The surface this binder covers is made of short stretches of helix and an adjoining loop, where aromatic rings and prolines lie among charged side chains. It belongs to the ribosomal protein S18-alanine N-acetyltransferase of Ruoffia. The binder is a 65-residue miniprotein with two helices.

Target sequence: MDRIRPIIDDEPLWSRSDQSFSLRLAKAEDVPLFIELENDAYKGFHAWTQQDFEHDWFRNPYCVYILVEDTTDKEVVAMISGRFLAKGAHISHLLVREKYQNQRLGSKLLDLWIRLAEIEEVPIITLEVRESNTIAQNLYYGQNFKKHGIKENYYSDNKETAFLLKREMPNA

Starting binder sequence: DQSLEELVRAIARLIERAPEMIRYRLAELGETGGDPEAVVAEVVRELLEAIAEQIRQYREDLEEQ

This is the structural model for those sequences.
Amino acid sequence: MDRIRPIIDDEPLWSRSDQSFSLRLAKAEDVPLFIELENDAYKGFHAWTQQDFEHDWFRNPYCVYILVEDTTDKEVVAMISGRFLAKGAHISHLLVREKYQNQRLGSKLLDLWIRLAEIEEVPIITLEVRESNTIAQNLYYGQNFKKHGIKENYYSDNKETAFLLKREMPNA
Amino acid sequence: DQSLEELVRAIARLIERAPEMIRYRLAELGETGGDPEAVVAEVVRELLEAIAEQIRQYREDLEEQ
């Protein structure tokens, strides 16, 4: 956990075409942005409320929120979040604003999370993903995540089934 | 004991976030009107509940050993 901040602070700018992006850890004043990012990325469809984000931020001491900023205007354009425990690292959200989708930001954030999990020496990364979200599923499968179960009626908004994915870390 | 050290670190992280949360909630209050003392009291209550949850988790982990 304490090793994450220096890694994020030292991450070189991410470049694509004539755009560049920087990373930072979130702060309390960013909490309202989390629901905005979810709404933008899912076009108003979302799994967490503002209160869920506030609860996780304030009451979860293991939470990690990593933000991607466009260096031109400092707009937050993407986020990966979850929790890091000795038992494992769980991804809660991997969000990219619609305007910035298909620029590999999601893939780069997932690669970053995996690298942090290696450095933190956790044994496993876990997440849930909607049955209907085949794009995200394929991203995860391409990074050696494997389906290990389902939960029916998991998502409160439409009662959609969640696929449970895990990635076992080889050096744990 | 490593699990006790993890509990202490977890509590410290919760406490370190409290000043930012108070500032955040007070800024919202300036837009809507209300009682600053009530806002601070609510944040303190939320912090105490979060600490209690960490202690509860720690105790449950010990009982499983």

All structures and binding outcomes here are computed predictions, and none comes from an experiment. Each design is made from, and compared with, the best so far, called the working design. Mutations are always in the binder.

The first design puts isoleucine in place of Ala10 and methionine in place of both Arg13 and Leu47. On helix 1, Ala10 rests against target Pro61 and Tyr62, and Arg13 hydrogen-bonds to that proline's backbone; Leu47, on helix 2, has no lasting target contact. The resulting binder is predicted to grip far less firmly. It has no reliably modelled position, and the three effects cannot be separated.

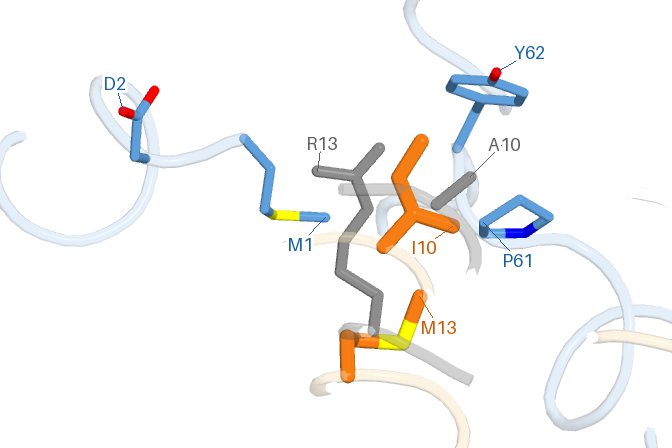
Methionine in place of Arg13 and isoleucine in place of Ala10, with old side chains gray, new ones orange, and target residues, including Pro61 and Tyr62, blue. Each close-up shows one of several predicted models, with close polar atoms joined by dashes; some don't hold up in repeat predictions, and the text doesn't count them.

Next, phenylalanine alone goes in place of Ala10, against target Pro61 and Tyr62. Predicted affinity falls sharply, and no dependable complex forms in the model. A space that suits a methyl group probably cannot hold an aromatic ring.

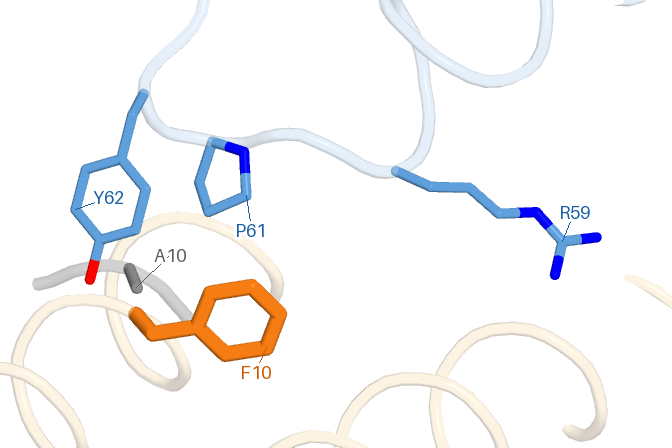
Phenylalanine in place of Ala10, near target Arg59, Pro61 and Tyr62.

Another design combines valine in place of Leu14, tyrosine in place of Glu20 and methionine in place of Ala50. Leu14 touches target Arg59 and Pro61, Glu20 meets target Ala28, and Ala50 reaches the same arginine from helix 2. The computed verdict is strongly destabilizing for binding. The new contacts are uncertain, though valine may be too short to fill leucine's space.

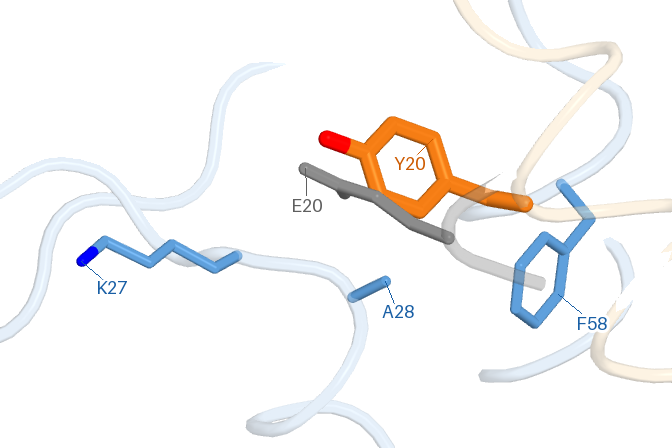
Tyrosine in place of Glu20, near target Lys27, Ala28 and Phe58.

Isoleucine in place of Ala10 now comes with phenylalanine in place of Leu14 and alanine in place of Glu49. The first two positions adjoin target Pro61, while Glu49 forms a salt bridge with target Arg59. The modelled grip is far weaker, with no settled placement. Crowding around the proline and loss of a charge pair are both plausible causes.

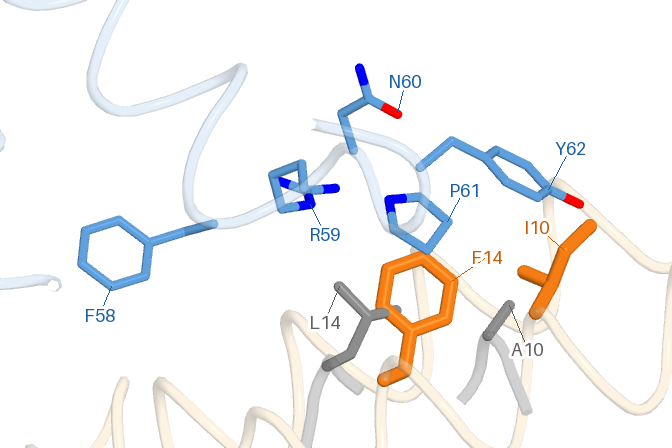
Phenylalanine in place of Leu14 and isoleucine in place of Ala10, beside target Phe58 through Tyr62.

Consider methionine in place of Glu20, which lies against target Ala28. Predicted affinity decreases, and the binder's position becomes uncertain. That contact does not explain the loss, although an acid may suit the neighboring target Lys27 better than a hydrophobic chain does.

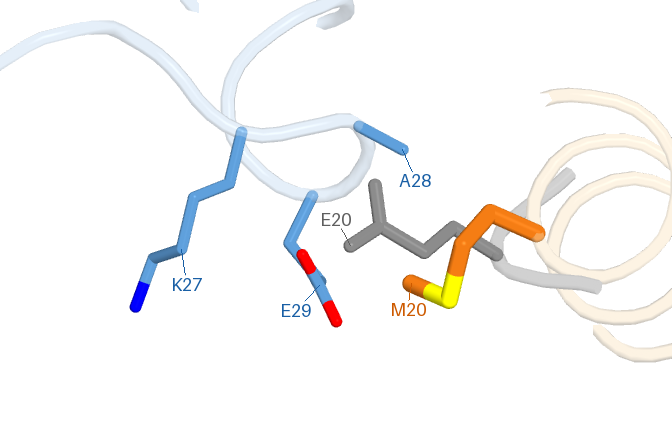
Methionine in place of Glu20, near target Lys27, Ala28 and Glu29.

Along helix 1, valine goes in place of Leu14, alanine in place of Arg17 and phenylalanine in place of Tyr24. Leu14 contacts target Arg59 and Pro61, Arg17 hydrogen-bonds to the backbone of target Trp57 and Asn60, and Tyr24 leans on target Pro32. In the prediction, the set greatly destabilizes binding and leaves no trustworthy arrangement. Alanine cannot supply arginine's side-chain hydrogen bonds, which may be part of the cost.

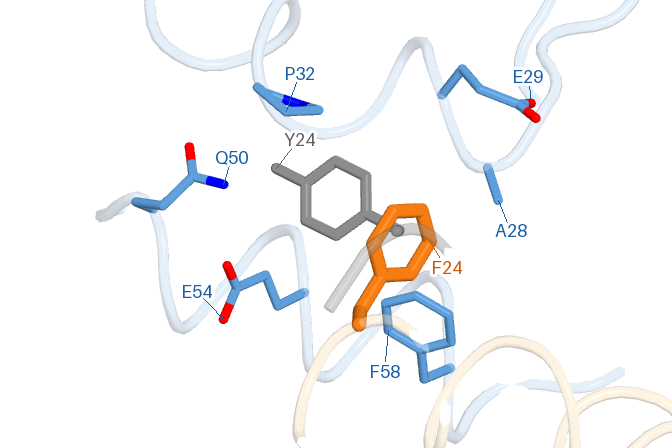
Phenylalanine in place of Tyr24, near target Pro32, Glu54 and Phe58.

The next design has phenylalanine in place of Leu14, aspartate in place of Glu20, arginine in place of Glu49 and glutamine in place of Ala50. Glu20 touches target Ala28, and the others all meet target Arg59. This binder is expected to hold far less firmly, and cannot be placed with confidence. One likely factor is repulsion between the new arginine and the target's.

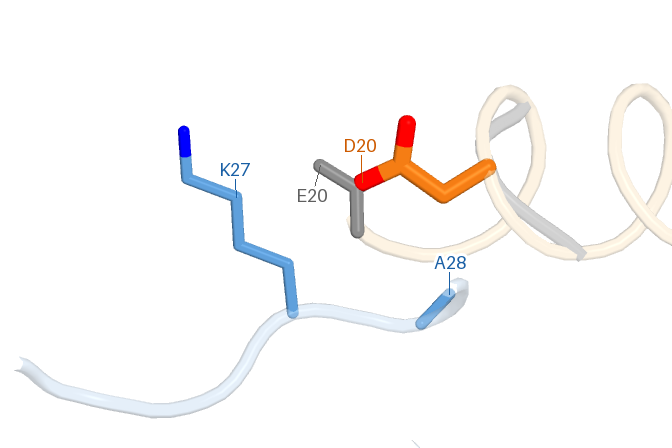
Aspartate in place of Glu20, laid onto the working design's pose near target Lys27 and Ala28.

Tryptophan in place of Ala50 changes a single neighbor of target Arg59. Computed affinity drops steeply, with no clear binding mode. The indole ring is probably too bulky for this site.

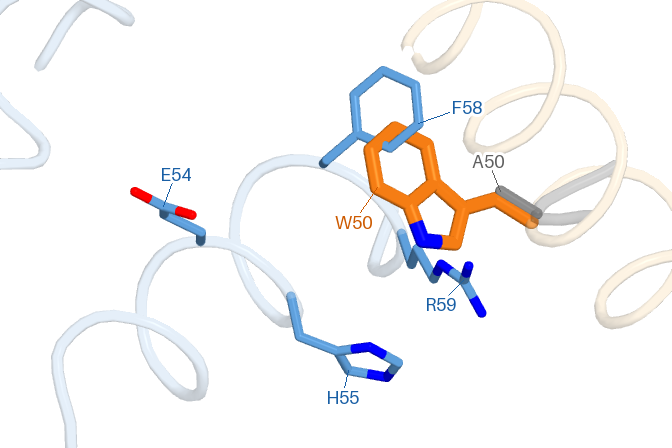
Tryptophan in place of Ala50, overlaid on the working design's pose near target Phe58 and Arg59.

Now glutamate goes in place of Arg17, methionine in place of Arg23 and arginine in place of Glu46. Arg17 bonds to the target backbone, Arg23 pairs with target Glu29, and Glu46 grazes target Arg59. The predicted effect on binding is severely destabilizing, and the interface is unresolved. Both charge reversals are suspect: glutamate cannot donate hydrogen bonds to backbone carbonyls, and the new arginine would approach a like charge.

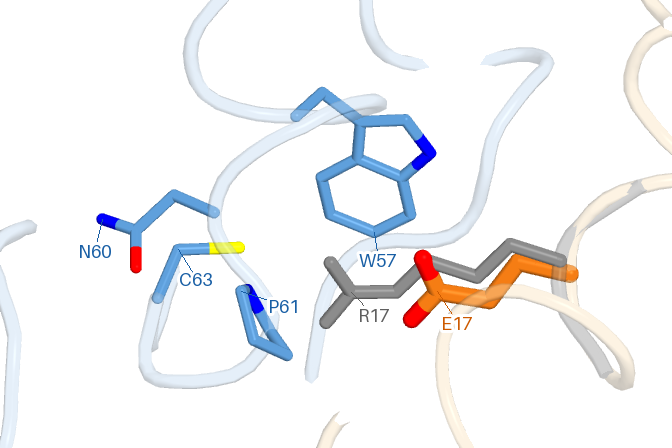
Glutamate in place of Arg17, laid onto the working design's pose near target Trp57, Asn60 and Cys63.

Another combination puts arginine in place of Gln2, valine in place of Arg13, asparagine in place of Met21 and aspartate in place of Ala50. Gln2 has no regular partner, while the others touch target Pro61, Phe58 and Arg59, respectively. This yields a binder predicted to grip far more firmly, and it becomes the working design.

Val13 and Asn21 keep the same packing partners, and Asp50 adds a salt bridge to target Arg59, as does binder Glu46. Binder Glu6 gains a hydrogen bond to the backbone of target Ala86, and binder Gln54 trades contact with target Pro61 for a hydrogen bond to target Tyr62. Binder Arg23 loses its salt bridge. Surrounding target Arg59 with acids is an attractive explanation, but no mutation is tested alone.

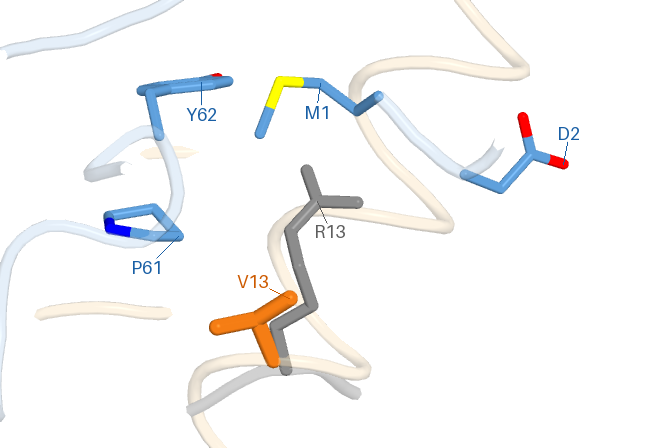
Valine in place of Arg13, near target Asp2, Pro61 and Tyr62.

Glutamine then goes in place of Glu28, a helix 1 residue close to target Glu54. Predicted affinity increases, and the mutation is carried forward. Gln28 makes no persistent contact, so the gain probably comes from removing repulsion between two acids. A residue can matter without touching the target.

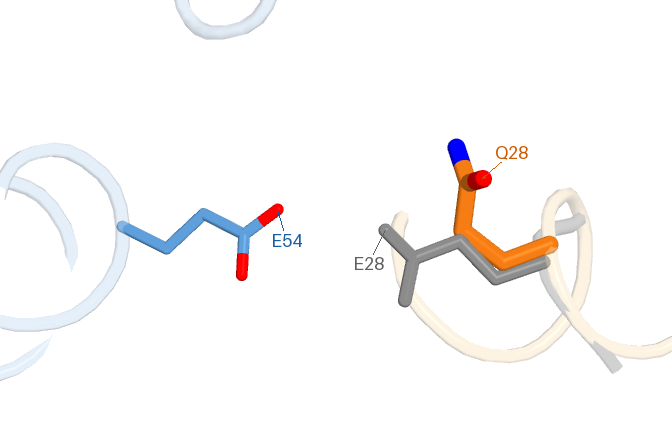
Glutamine in place of Glu28, near target Glu54.

Valine is tried in place of Tyr24, whose ring now lies against target Val31, Pro32, Glu54 and Phe58, with a hydrogen bond to that glutamate. The computed verdict is destabilizing for binding. Valine retains only the contact with target Phe58, suggesting that this patch needs tyrosine's reach and perhaps its hydroxyl.

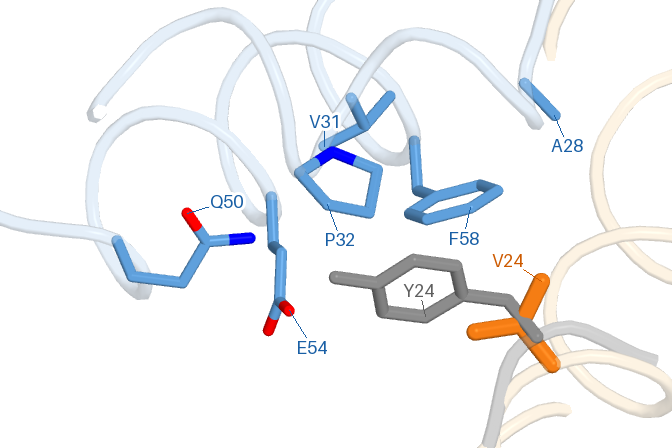
Valine in place of Tyr24, near target Val31, Pro32, Glu54 and Phe58.

The following design has isoleucine in place of Leu14, methionine in place of Arg17 and leucine in place of Asn21. Between them, the old residues cover target Trp57, Phe58, Arg59 and Pro61, with Arg17 bonded to the tryptophan's backbone. The predicted grip is much looser, and no convincing complex emerges. Losing arginine's hydrogen bond may again contribute, as may the altered shape at position 14.

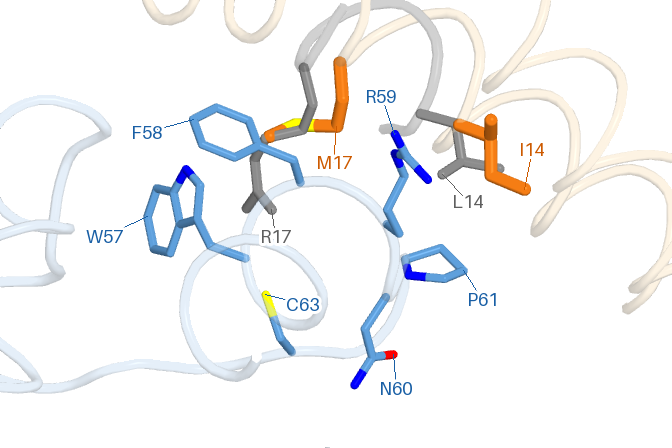
Methionine in place of Arg17 and isoleucine in place of Leu14, beside target Trp57 through Pro61.

Valine goes in place of Arg23, which no longer has a stable partner on the target. Predicted affinity is about maintained, and the working design keeps arginine. Valine also stays clear of the target, so this position appears to contribute little.

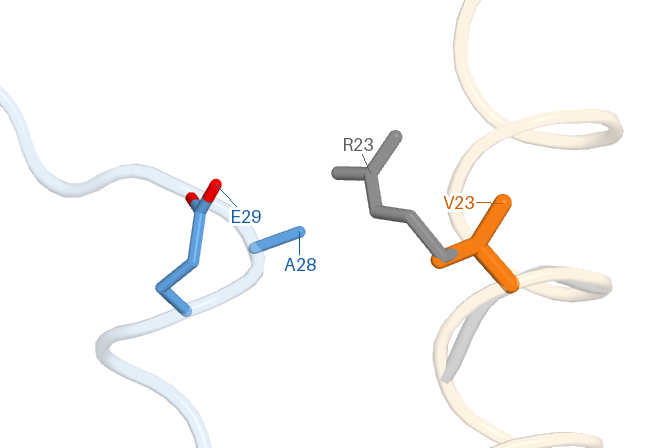
Valine in place of Arg23, near target Ala28 and Glu29.

Next come glutamine in place of Arg2, leucine in place of Ser3, alanine in place of Asp50 and alanine in place of Leu62. Only Asp50 consistently engages the target, at Arg59. The combination is modelled as strongly destabilizing for binding. Ala50 still touches the arginine but forms no salt bridge, and Gln2 brushes target Ala86. Binder Arg17 exchanges its aromatic packing for further backbone hydrogen bonds, while binder Tyr24 loses target Val31. The missing charge pair is the likeliest cause, though it is not isolated.

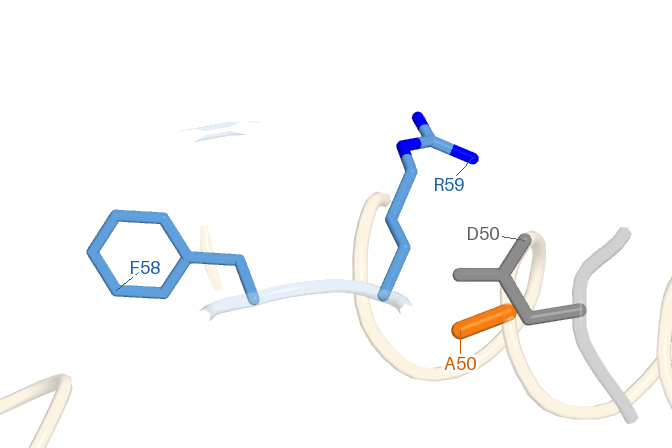
Alanine in place of Asp50, near target Phe58 and Arg59.

Glycine in place of Ala10 is joined by glutamate in place of Ala38 and alanine in place of Gln54. Ala10 sits against target Pro61 and Tyr62, Gln54 hydrogen-bonds to that tyrosine, and Ala38 is off the interface. The binder is predicted to grip about as firmly, and the working design stands. Gly10 only skims its neighbors and Ala54 loses contact, but hydrogen bonds appear from binder Arg2 to target Glu120 and from binder Glu6 to target Tyr62. These may offset the losses.

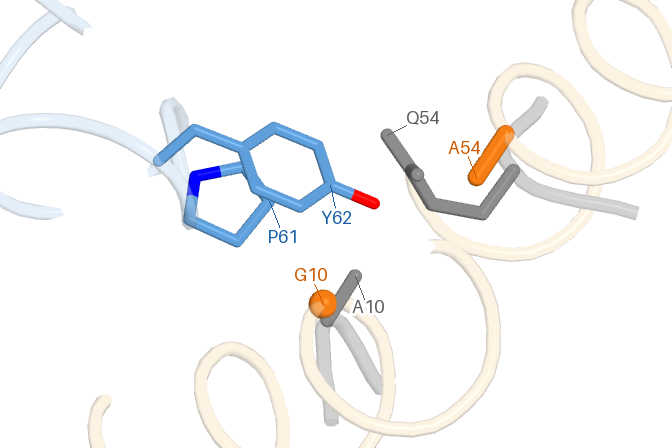
Glycine in place of Ala10 and alanine in place of Gln54, near target Pro61 and Tyr62.

Alanine in place of Gln54, the partner of target Tyr62, returns with leucine in place of Ser3 and valine in place of Leu62, two positions without lasting contacts. Computed affinity increases, and all three mutations enter the working design. Leu3 lightly touches target Ala86, Ala54 grazes the tyrosine, and Val62 remains free. Elsewhere, binder Arg2 hydrogen-bonds to the backbone of target Glu120 and Glu121, and binder Asp61 pairs with target Lys87. The benefit may therefore be indirect, arising from how the binder's ends settle.

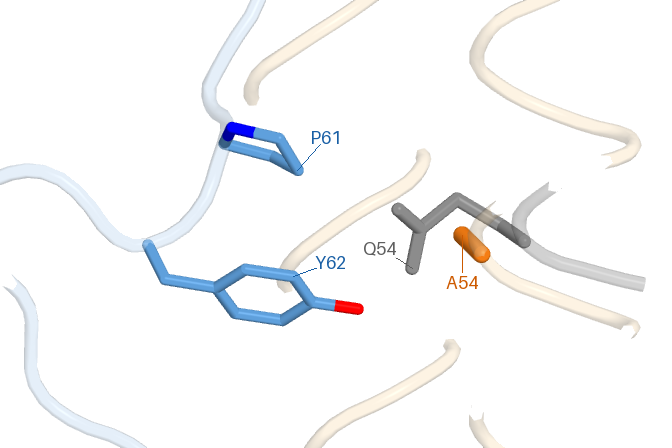
Alanine in place of Gln54, near target Pro61 and Tyr62.

Lysine goes in place of Arg2, which rests on target Ala86 and Glu121 and bonds to the backbone of target Glu120 and Glu121. The predicted verdict is roughly neutral for binding, so arginine stays. Lysine preserves the hydrogen bonds and the alanine contact, suggesting that either long, positive donor serves.

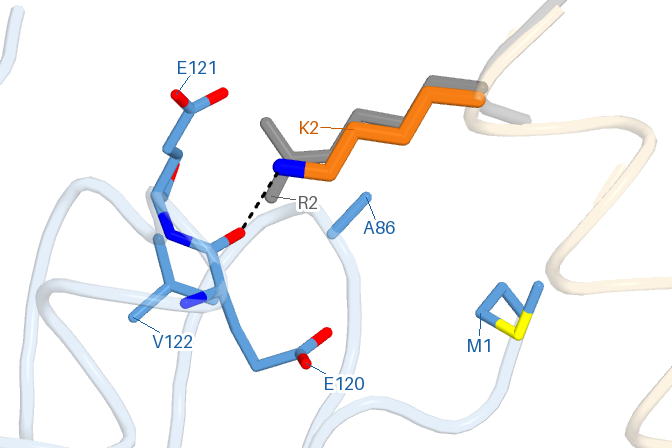
Lysine in place of Arg2, near target Ala86, Glu120 and Glu121.

A further design puts arginine in place of Glu5, lysine in place of Arg9, tyrosine in place of Asn21 and leucine in place of Asp50. Glu5 has no regular partner, while the others meet target Asp2, Phe58 and Arg59, respectively. The resulting binder is expected to grip less firmly. Lys9 loses its contact, and although Tyr21 and Leu50 both touch target Arg59, the salt bridge from position 50 is gone. Binder Leu14 leaves that arginine, and binder Tyr24 leaves target Val31 and Pro32. Added bulk may displace neighbors while failing to replace the charge pair.

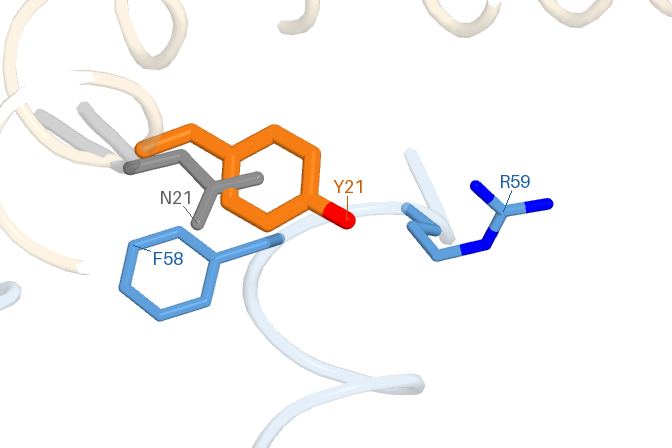
Tyrosine in place of Asn21, near target Phe58 and Arg59.

The best design overall carries Arg2, Leu3, Val13, Asn21, Gln28, Asp50, Ala54 and Val62. It is predicted to bind far better than the starting binder, with a confidently modelled interface.

Final binder sequence: DRLLEELVRAIAVLIERAPENIRYRLAQLGETGGDPEAVVAEVVRELLEDIAEAIRQYREDVEEQ

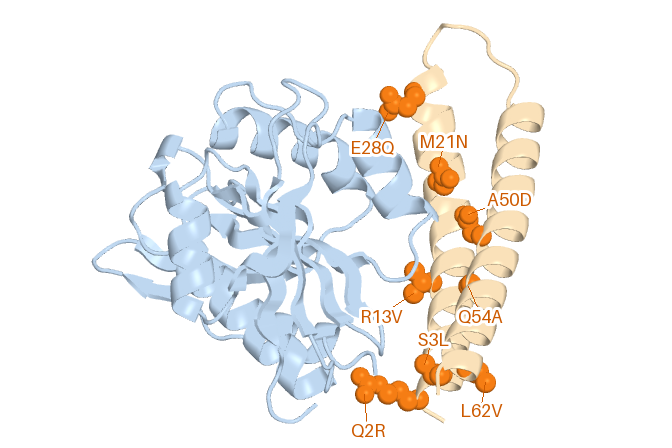
The whole final complex, with the target pale blue, the binder pale orange and side chains that differ from the start as orange spheres.

The predictions favor a binder that meets target Arg59 with acids, supplied by Glu46, Glu49 and Asp50 on helix 2. On helix 1, they favor a small residue at position 10 and the aliphatic Val13 and Leu14 around target Pro61. Further along, they favor Arg17 as a donor to the target backbone, Glu20 beside target Ala28, a compact Asn21 against target Phe58, and Tyr24 spanning target Val31, Pro32, Glu54 and Phe58. The evidence at binder positions 13, 14, 17, 21, 46 and 49 comes only from combined mutations.

Toward the binder's ends, the favored interface has arginine or lysine at position 2 reaching the backbone of target Glu120 and Glu121, Glu6 bonding to target Ala86, and Asp61 pairing with target Lys87. The predictions argue against bulky residues at binder positions 10 and 50, a short side chain at 24, an acid at 28 close to target Glu54, and combinations that remove binder Arg17 or strip negative charge from around target Arg59.